The target is the protein-export chaperone SecB from Gluconacetobacter: MTEGHAVDTISGAAAGPPASSPPPTPRALIVSQYVKSVAFAVPAAPGVHAAPKVLPVLTLDLDVDARQMDGSPTLFEVALTLRCRGNAAPAGQAPPAPVIFEADIAYASLVSLHDATPATLEALLLIEVPAMIFPAARNMLADLTREAGFAPVLMQPVDFSALYRARR

The starting design is a 67-residue minibinder: RMRFRIEYDPEPADPDDPDSDLVLVRVHATAFDEDDEPVAEAYREVILDLSNIALVVNLSFDWTPLN

In silico complex, binder last:
Amino acid sequence: MTEGHAVDTISGAAAGPPASSPPPTPRALIVSQYVKSVAFAVPAAPGVHAAPKVLPVLTLDLDVDARQMDGSPTLFEVALTLRCRGNAAPAGQAPPAPVIFEADIAYASLVSLHDATPATLEALLLIEVPAMIFPAARNMLADLTREAGFAPVLMQPVDFSALYRARR
Amino acid sequence: RMRFRIEYDPEPADPDDPDSDLVLVRVHATAFDEDDEPVAEAYREVILDLSNIALVVNLSFDWTPLN
């Protein structure tokens, strides 16, 4: 409450039902961030580098998973897995096109939840934390593809809340 | 758990000028539930300029429920 001039006049005596204090805002605090695993291969080398350059057909899988640490009501690991595969031709073709490169990056954070309720828990773990750690995982993918001699695969920011809603 | 897949299928933006730096990319995105069943999809077309040496992957979609 922040109205003009009176401590906002009303103080808790009258307006609204402060039958209890407003609930605190739920939040997640990053305790640590870390690579869980990185796998990267370029099965098409060296031939792909001796041939005319072709833009690969990309298949990108993004997986967000959260798990509670044993014995803690507030401590969770949120893991973001990026899998990216580049093929010389569209993935839906039969037989499948040869794989140019494959990347599998698992990047995670240990987070401590504060003031979370069952209603807000999923949003913290599947929207907020993924958005916080995504840039690191995205940069790893770009770096690996660049170091492999390809145009780097650079993911734009992900709208995890839109993705969460689409899954619902 | 939340999972989705994005497929990028590039082709020249101008079939009459295949040496152009402009590429049309058809993009198909699929969202999955916890049983790995598809529950939504989206399609986009974007034009990329290869004179920039990065493949910019756009992940903003208008999802359509599958059912």

The binder's first strand pairs with the target strand from Leu58 to Val64, and its fourth runs along target Pro152 to Gln156. Nearby, a target helix presents Leu163, Tyr164 and Arg167. All structures and binding changes here are computed, not measured. Each round mutates the template, meaning the best design so far.

## Round 1: Met2 and Asp9

What comes of changing methionine 2 to phenylalanine and aspartate 9 to leucine? Binder Met2 lies against target Val64, Leu126, Tyr164 and Arg167, while Asp9 only grazes target Val57 and Pro90.

The calculation finds little difference, and the template stays. Phe2 adds target Phe160 and Leu163, while Leu9 remains peripheral. Methionine may already fill this hydrophobic patch adequately.

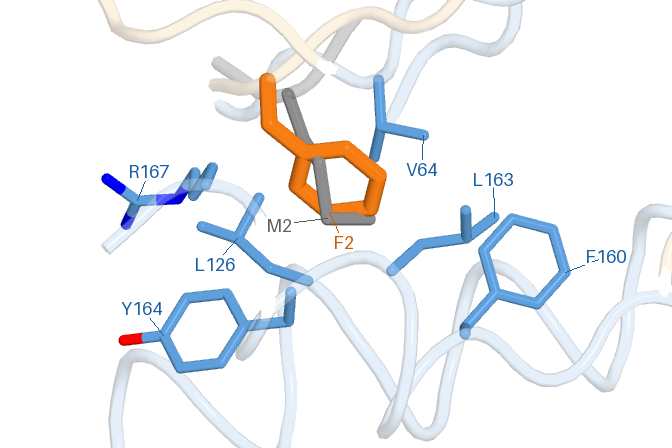
Methionine 2 (gray) to phenylalanine (orange), with target residues including Val64, Phe160 and Tyr164 in blue. Dashes in these pictures mark polar contacts in a single prediction; a bond that most other predictions lack is treated as absent in the text.

## Round 2: Asn58

Binder Asn58, in a loop after the fourth strand, just brushes target Gln156. Does changing asparagine 58 to proline matter?

The variant outperforms in silico and becomes the template. Proline itself adds no contact, but binder Phe4 now meets target Val158, Leu59 meets target Gln156, and Ser60 hydrogen-bonds to the target's Pro157 backbone. Proline restricts backbone rotation, so it may hold the loop in a useful shape.

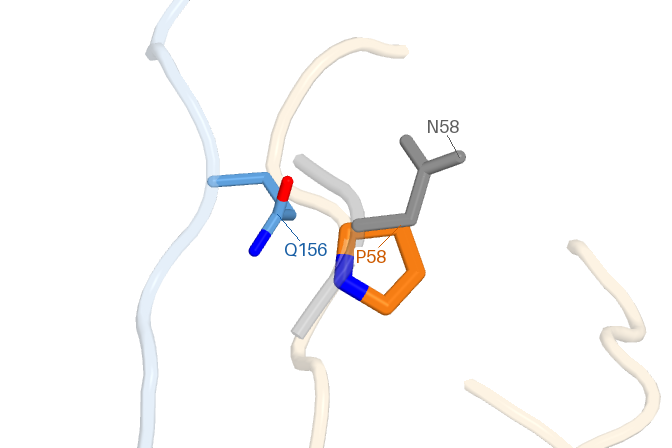
Asparagine 58 to proline, beside target Gln156.

## Round 3: Arg3

Binder Arg3 forms a salt bridge with target Asp61 and rests against Asp63. How does arginine 3 to leucine fare?

Predicted binding is about the same, so arginine stays. Leucine touches both aspartates without pairing charges, suggesting that this salt bridge is replaceable.

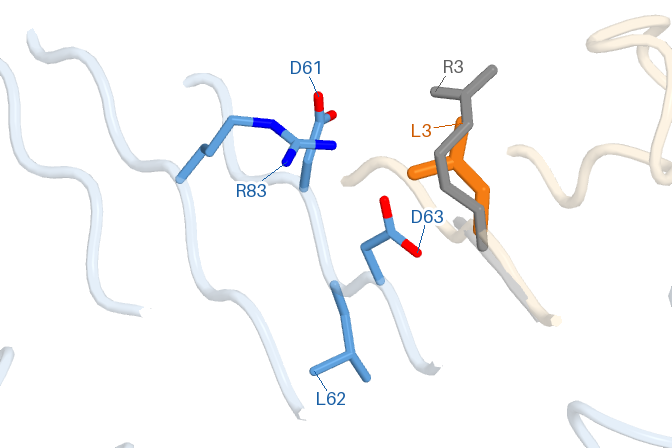
Arginine 3 to leucine, with target Asp61, Leu62, Asp63 and Arg83.

## Round 4: Tyr8

Binder Tyr8 meets target Leu58 through both its side chain and a backbone hydrogen bond. What follows from tyrosine 8 to valine?

The mutation is expected to hurt and is dropped. Valine keeps both interactions, while binder Leu55 trades target Val153 for Leu58. The smaller side chain probably covers less hydrophobic surface than the ring.

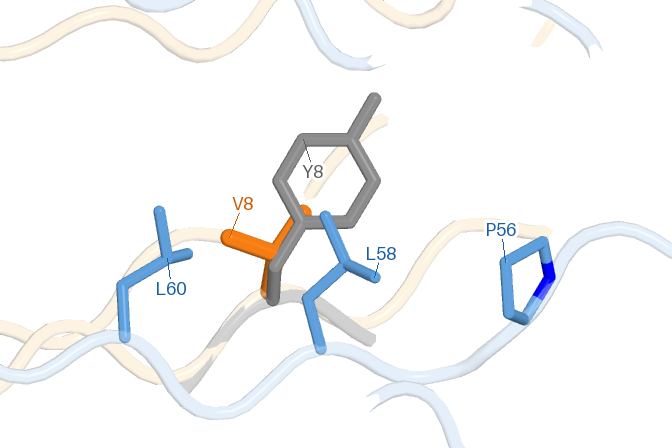
Tyrosine 8 to valine, with target Pro56, Leu58 and Leu60.

## Round 5: Leu59

Binder Leu59 reaches from its loop to target Met155, Gln156 and Val158. What is the effect of leucine 59 to alanine?

The variant is predicted to bind more tightly and is carried forward. Alanine retains only target Val158, while binder Val57 gains contact with target Met155. A small residue here may let the neighboring strand settle against the target.

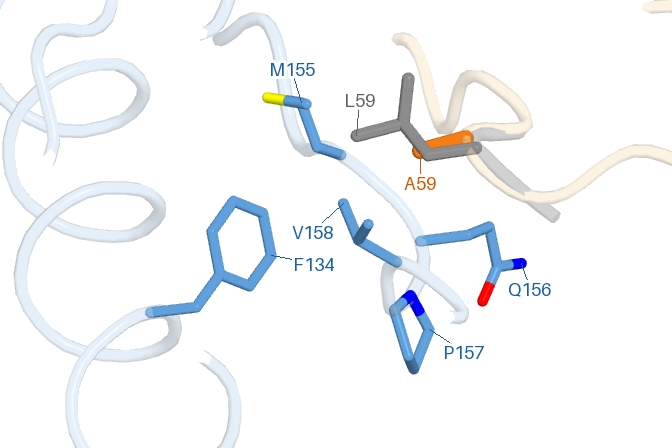
Leucine 59 to alanine, with target Phe134 and Met155 through Val158.

## Round 6: Pro10

How does the design respond to proline 10 to aspartate? The proline sits against target Leu55, Pro56 and Val57.

It underperforms in silico, so proline remains. Aspartate finds no stable contact and the binder shifts, with Met2 moving its backbone hydrogen bond from target Val64 to Leu62. Proline's fit on that nonpolar patch likely helps keep the strands in register.

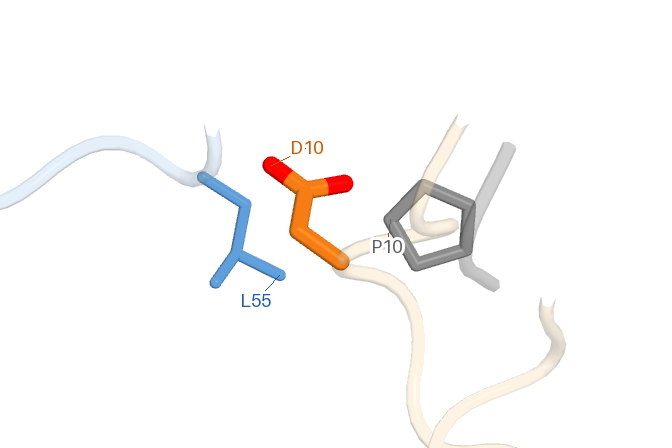
Proline 10 to aspartate near target Leu55, with the old binder laid onto the new pose.

## Round 7: Arg3 and Trp63

What about arginine 3 to phenylalanine together with tryptophan 63 to tyrosine? The arginine pairs with target Asp61, and the tryptophan covers Ala162, Leu163 and Ala166 on the target helix.

The pair is disfavored by the calculation and set aside. Phe3 touches target Asp61 and Asp63 without a salt bridge, and Tyr63 misses target Ala162. Reduced helix coverage is a plausible cost, though either mutation could be responsible.

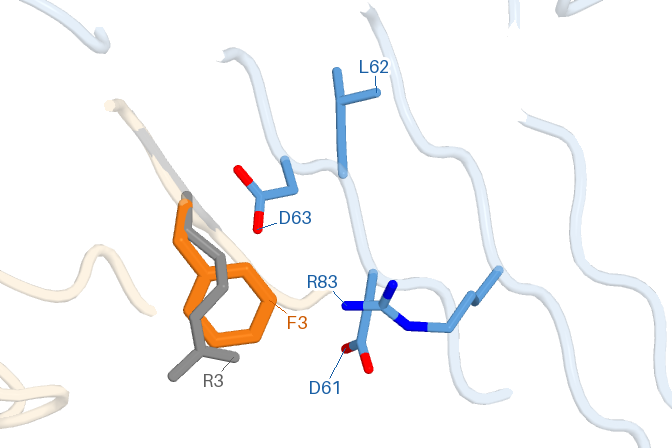
Arginine 3 to phenylalanine, with target Asp61, Leu62, Asp63 and Arg83.

## Round 8: Val56

On the fourth strand, binder Val56 leans on target Gln156. Where does valine 56 to glutamate lead?

The predicted effect is neutral, and valine stays. Glutamate only skims target Leu154 and Gln156, while binder Leu55 gains target Pro56 and Val153. This strand pairs through its backbone, which may explain the tolerance.

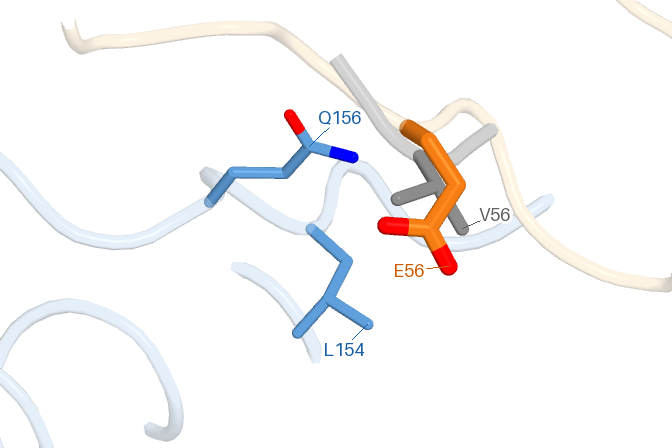
Valine 56 to glutamate, beside target Leu154 and Gln156.

## Round 9: Ser60

In the current template, loop residue Ser60 hardly reaches target Pro157 and Asp159. Does serine 60 to alanine make a difference?

The two designs are about level in silico, leaving the template unchanged. Alanine makes the same faint contacts, so the hydroxyl appears dispensable.

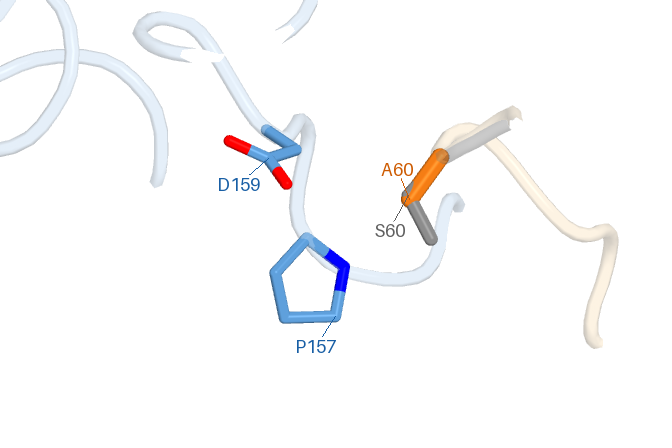
Serine 60 to alanine, near target Pro157 and Asp159.

## Round 10: Phe4 and Tyr8

Binder Phe4 nestles among target Leu62, Val158 and Leu163, and Tyr8 lies on target Leu58. What happens with phenylalanine 4 to valine plus tyrosine 8 to phenylalanine?

This variant is predicted to bind more weakly and is discarded. Both positions keep their backbone hydrogen bonds and Phe8 still covers target Leu58, but Val4 loses target Val158. Valine may be too short, although the missing tyrosine hydroxyl could also matter.

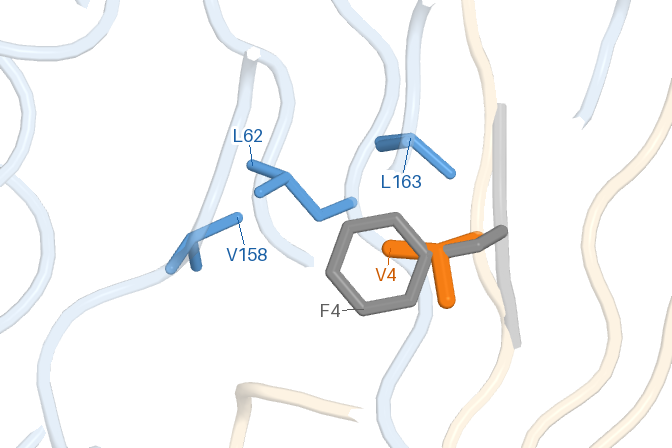
Phenylalanine 4 to valine, with target Leu62, Val158 and Leu163.

## Round 11: Arg5

Binder Arg5 touches target Thr59 and forms a salt bridge with Asp61. How does arginine 5 to asparagine compare?

The calculation has no clear preference, so the template stands. Asparagine hydrogen-bonds to target Asp61 and the Leu60 backbone, perhaps making up for the lost charge pair.

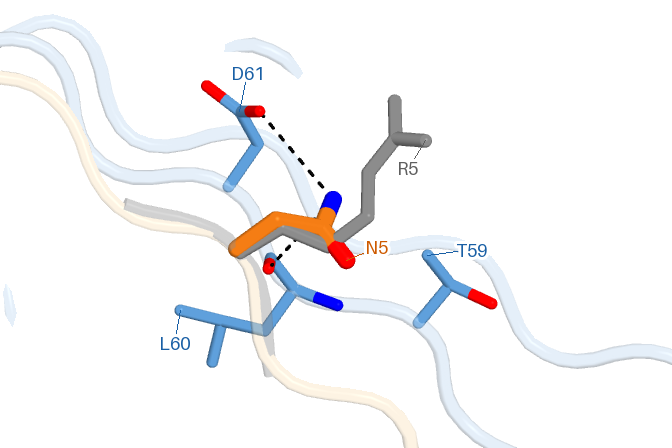
Arginine 5 to asparagine, with target Thr59, Leu60 and Asp61.

## Round 12: Tyr8

What does tyrosine 8 to arginine do where the binder's ring and backbone both engage target Leu58?

The predicted effect is strongly negative, and tyrosine stays. Arginine loses both interactions and merely brushes target Val57, while binder Pro10 comes away from target Pro56. A charged group seems poorly suited to this nonpolar stretch.

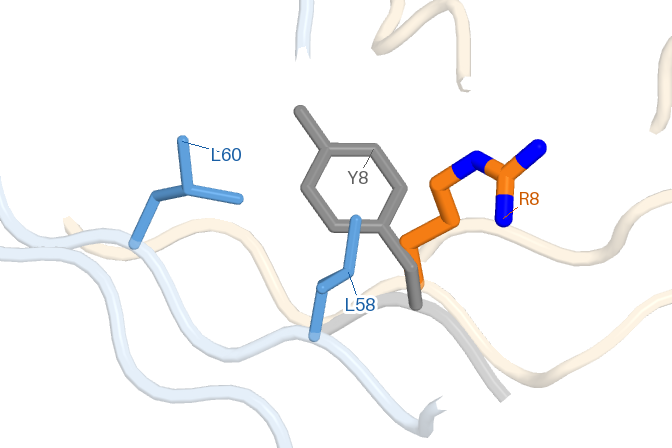
Tyrosine 8 to arginine, with target Leu58 and Leu60.

## Round 13: Tyr8

And what of the opposite charge, tyrosine 8 to glutamate, against the same target Leu58?

It also underperforms by a wide margin in silico and is dropped. Glutamate preserves the backbone bond and the contact with that leucine, yet binder Pro10 again loses target Pro56. Together with valine and arginine, this suggests a need for a large, uncharged side chain.

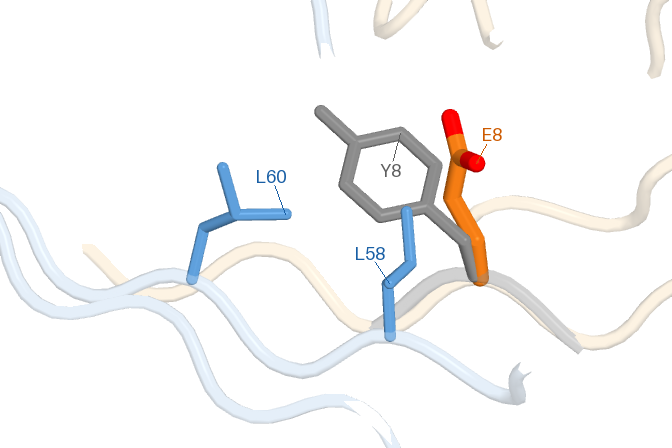
Tyrosine 8 to glutamate, with target Leu58 and Leu60.

## Round 14: Phe4 and Arg5

Binder Phe4 contacts target Leu62, Val158 and Leu163, while Arg5 engages target Thr59 and Asp61. What results from phenylalanine 4 to leucine with arginine 5 to leucine?

The pair is favored by the calculation, and both enter the template. Leu4 still reaches target Val158 and Leu163, and Leu5 rests on target Asp61 without a salt bridge. Binder Leu55 also gains target Pro56 and Val153. Leucine may fit position 4 more comfortably, but the two contributions cannot be separated.

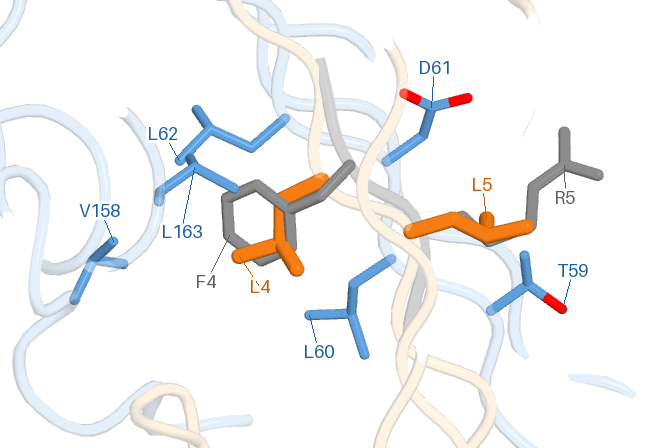
Phenylalanine 4 and arginine 5 to leucines, with target Thr59 through Leu62, Val158 and Leu163.

## Round 15: Arg3

Binder Arg3 still pairs with target Asp61. How does arginine 3 to lysine turn out?

The predicted effect is negative, so arginine is retained. Lysine keeps the charge but forms no salt bridge, only grazing target Asp61, Leu62, Asp63 and Leu163. Leucine maintained close contact and was tolerated on an earlier template, so the cost may lie in losing the bridge with nothing to replace it.

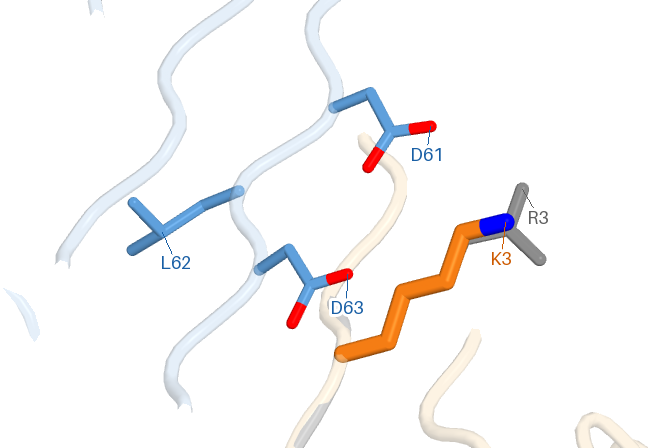
Arginine 3 to lysine, with target Asp61, Leu62 and Asp63.

## Round 16: Leu4 and Ile6

Binder Leu4 touches target Val158 and Leu163, and Ile6 lies against target Leu60. What comes of leucine 4 to methionine plus isoleucine 6 to tyrosine?

Predicted binding is much weaker, and neither is kept. Met4 exchanges target Val158 for Leu62, Tyr6 adds target Met155, and the backbone bonds persist. These contacts do not readily explain so large a drop, though tyrosine might crowd the interface.

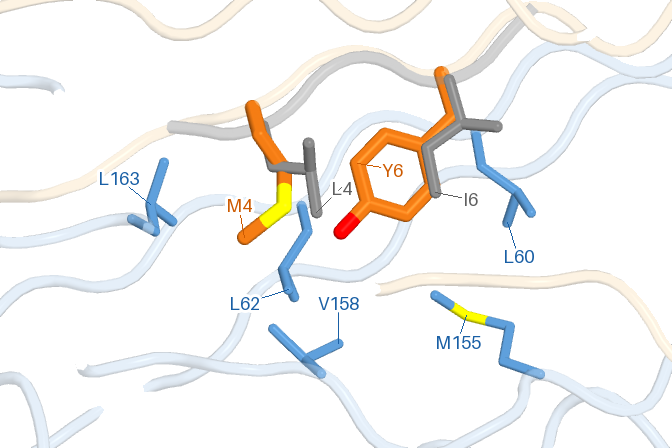
Leucine 4 to methionine and isoleucine 6 to tyrosine, with target Leu60, Leu62, Met155, Val158 and Leu163.

## Round 17: Ile53

In the loop before the fourth strand, binder Ile53 makes only glancing contact with target Ala151. Does isoleucine 53 to glycine change anything?

The mutation is expected to help and joins the template. Glycine scarcely reaches target Ala151 and Pro152, while binder Tyr8 replaces Ile6 against target Leu60. Local contacts offer little explanation; a freer backbone may ease the turn into the strand.

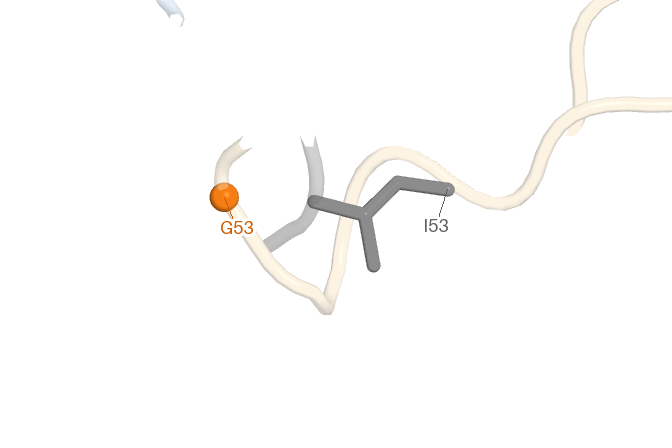
Isoleucine 53 to glycine, with no target residue close enough to be drawn.

## Round 18: Ala59

Binder Ala59 touches only target Val158. What is the effect of alanine 59 to tryptophan?

It is heavily disfavored by the calculation, and alanine stays. Tryptophan spreads over target Leu62 and Met155 through Val158, but binder Tyr8, Ala54 and Trp63 lose target Leu60, Pro152 and Leu163, respectively. As with leucine here, bulk seems to gain local contacts at the expense of the wider fit.

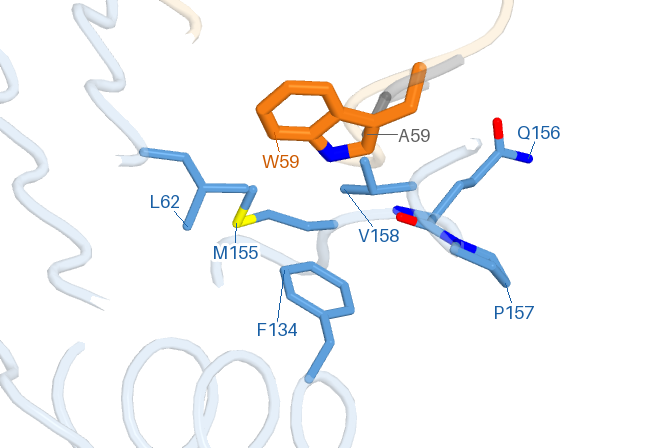
Alanine 59 to tryptophan, with target Leu62, Phe134 and Met155 through Val158.

## What SecB wants from a binder

The best design overall is the template from round 17: RMRLLIEYDPEPADPDDPDSDLVLVRVHATAFDEDDEPVAEAYREVILDLSNGALVVPASFDWTPLN

It carries Leu4, Leu5, Gly53, Pro58 and Ala59, and far outperforms the starting design in silico.

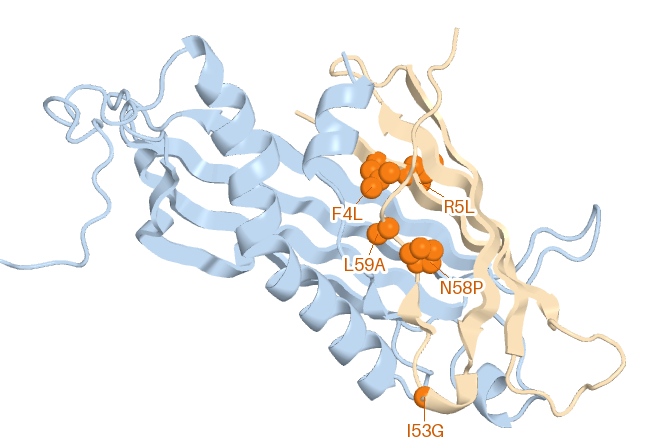
The final complex, with the target pale blue, the binder pale orange and side chains that differ from the start as orange spheres.

The predictions favor a binder that pairs backbones along two stretches. Binder positions 2, 4, 6 and 8 hydrogen-bond to target Val64, Leu62, Leu60 and Leu58, while binder Leu55 and Val57 pair with target Pro152, Leu154 and Gln156.

On that framework, they favor nonpolar side chains of fitting size. The clearest cases are binder Tyr8, over target Leu58 and Leu60, and Pro10, on target Leu55 to Val57. Binder Met2, Leu4 and Trp63 cover the target helix, although these positions, like Ile6, were changed only in paired mutations. Around the binder's fourth strand, the preference is for glycine at 53, proline at 58 and a small residue at 59. Arginine suits position 3 opposite target Asp61, with leucine tolerated, while positions 5, 56 and 60 appear more forgiving.

The calculations argue against charge or a small side chain at binder position 8, aspartate at 10, lysine at 3, bulk at 59, and methionine at 4 combined with tyrosine at 6.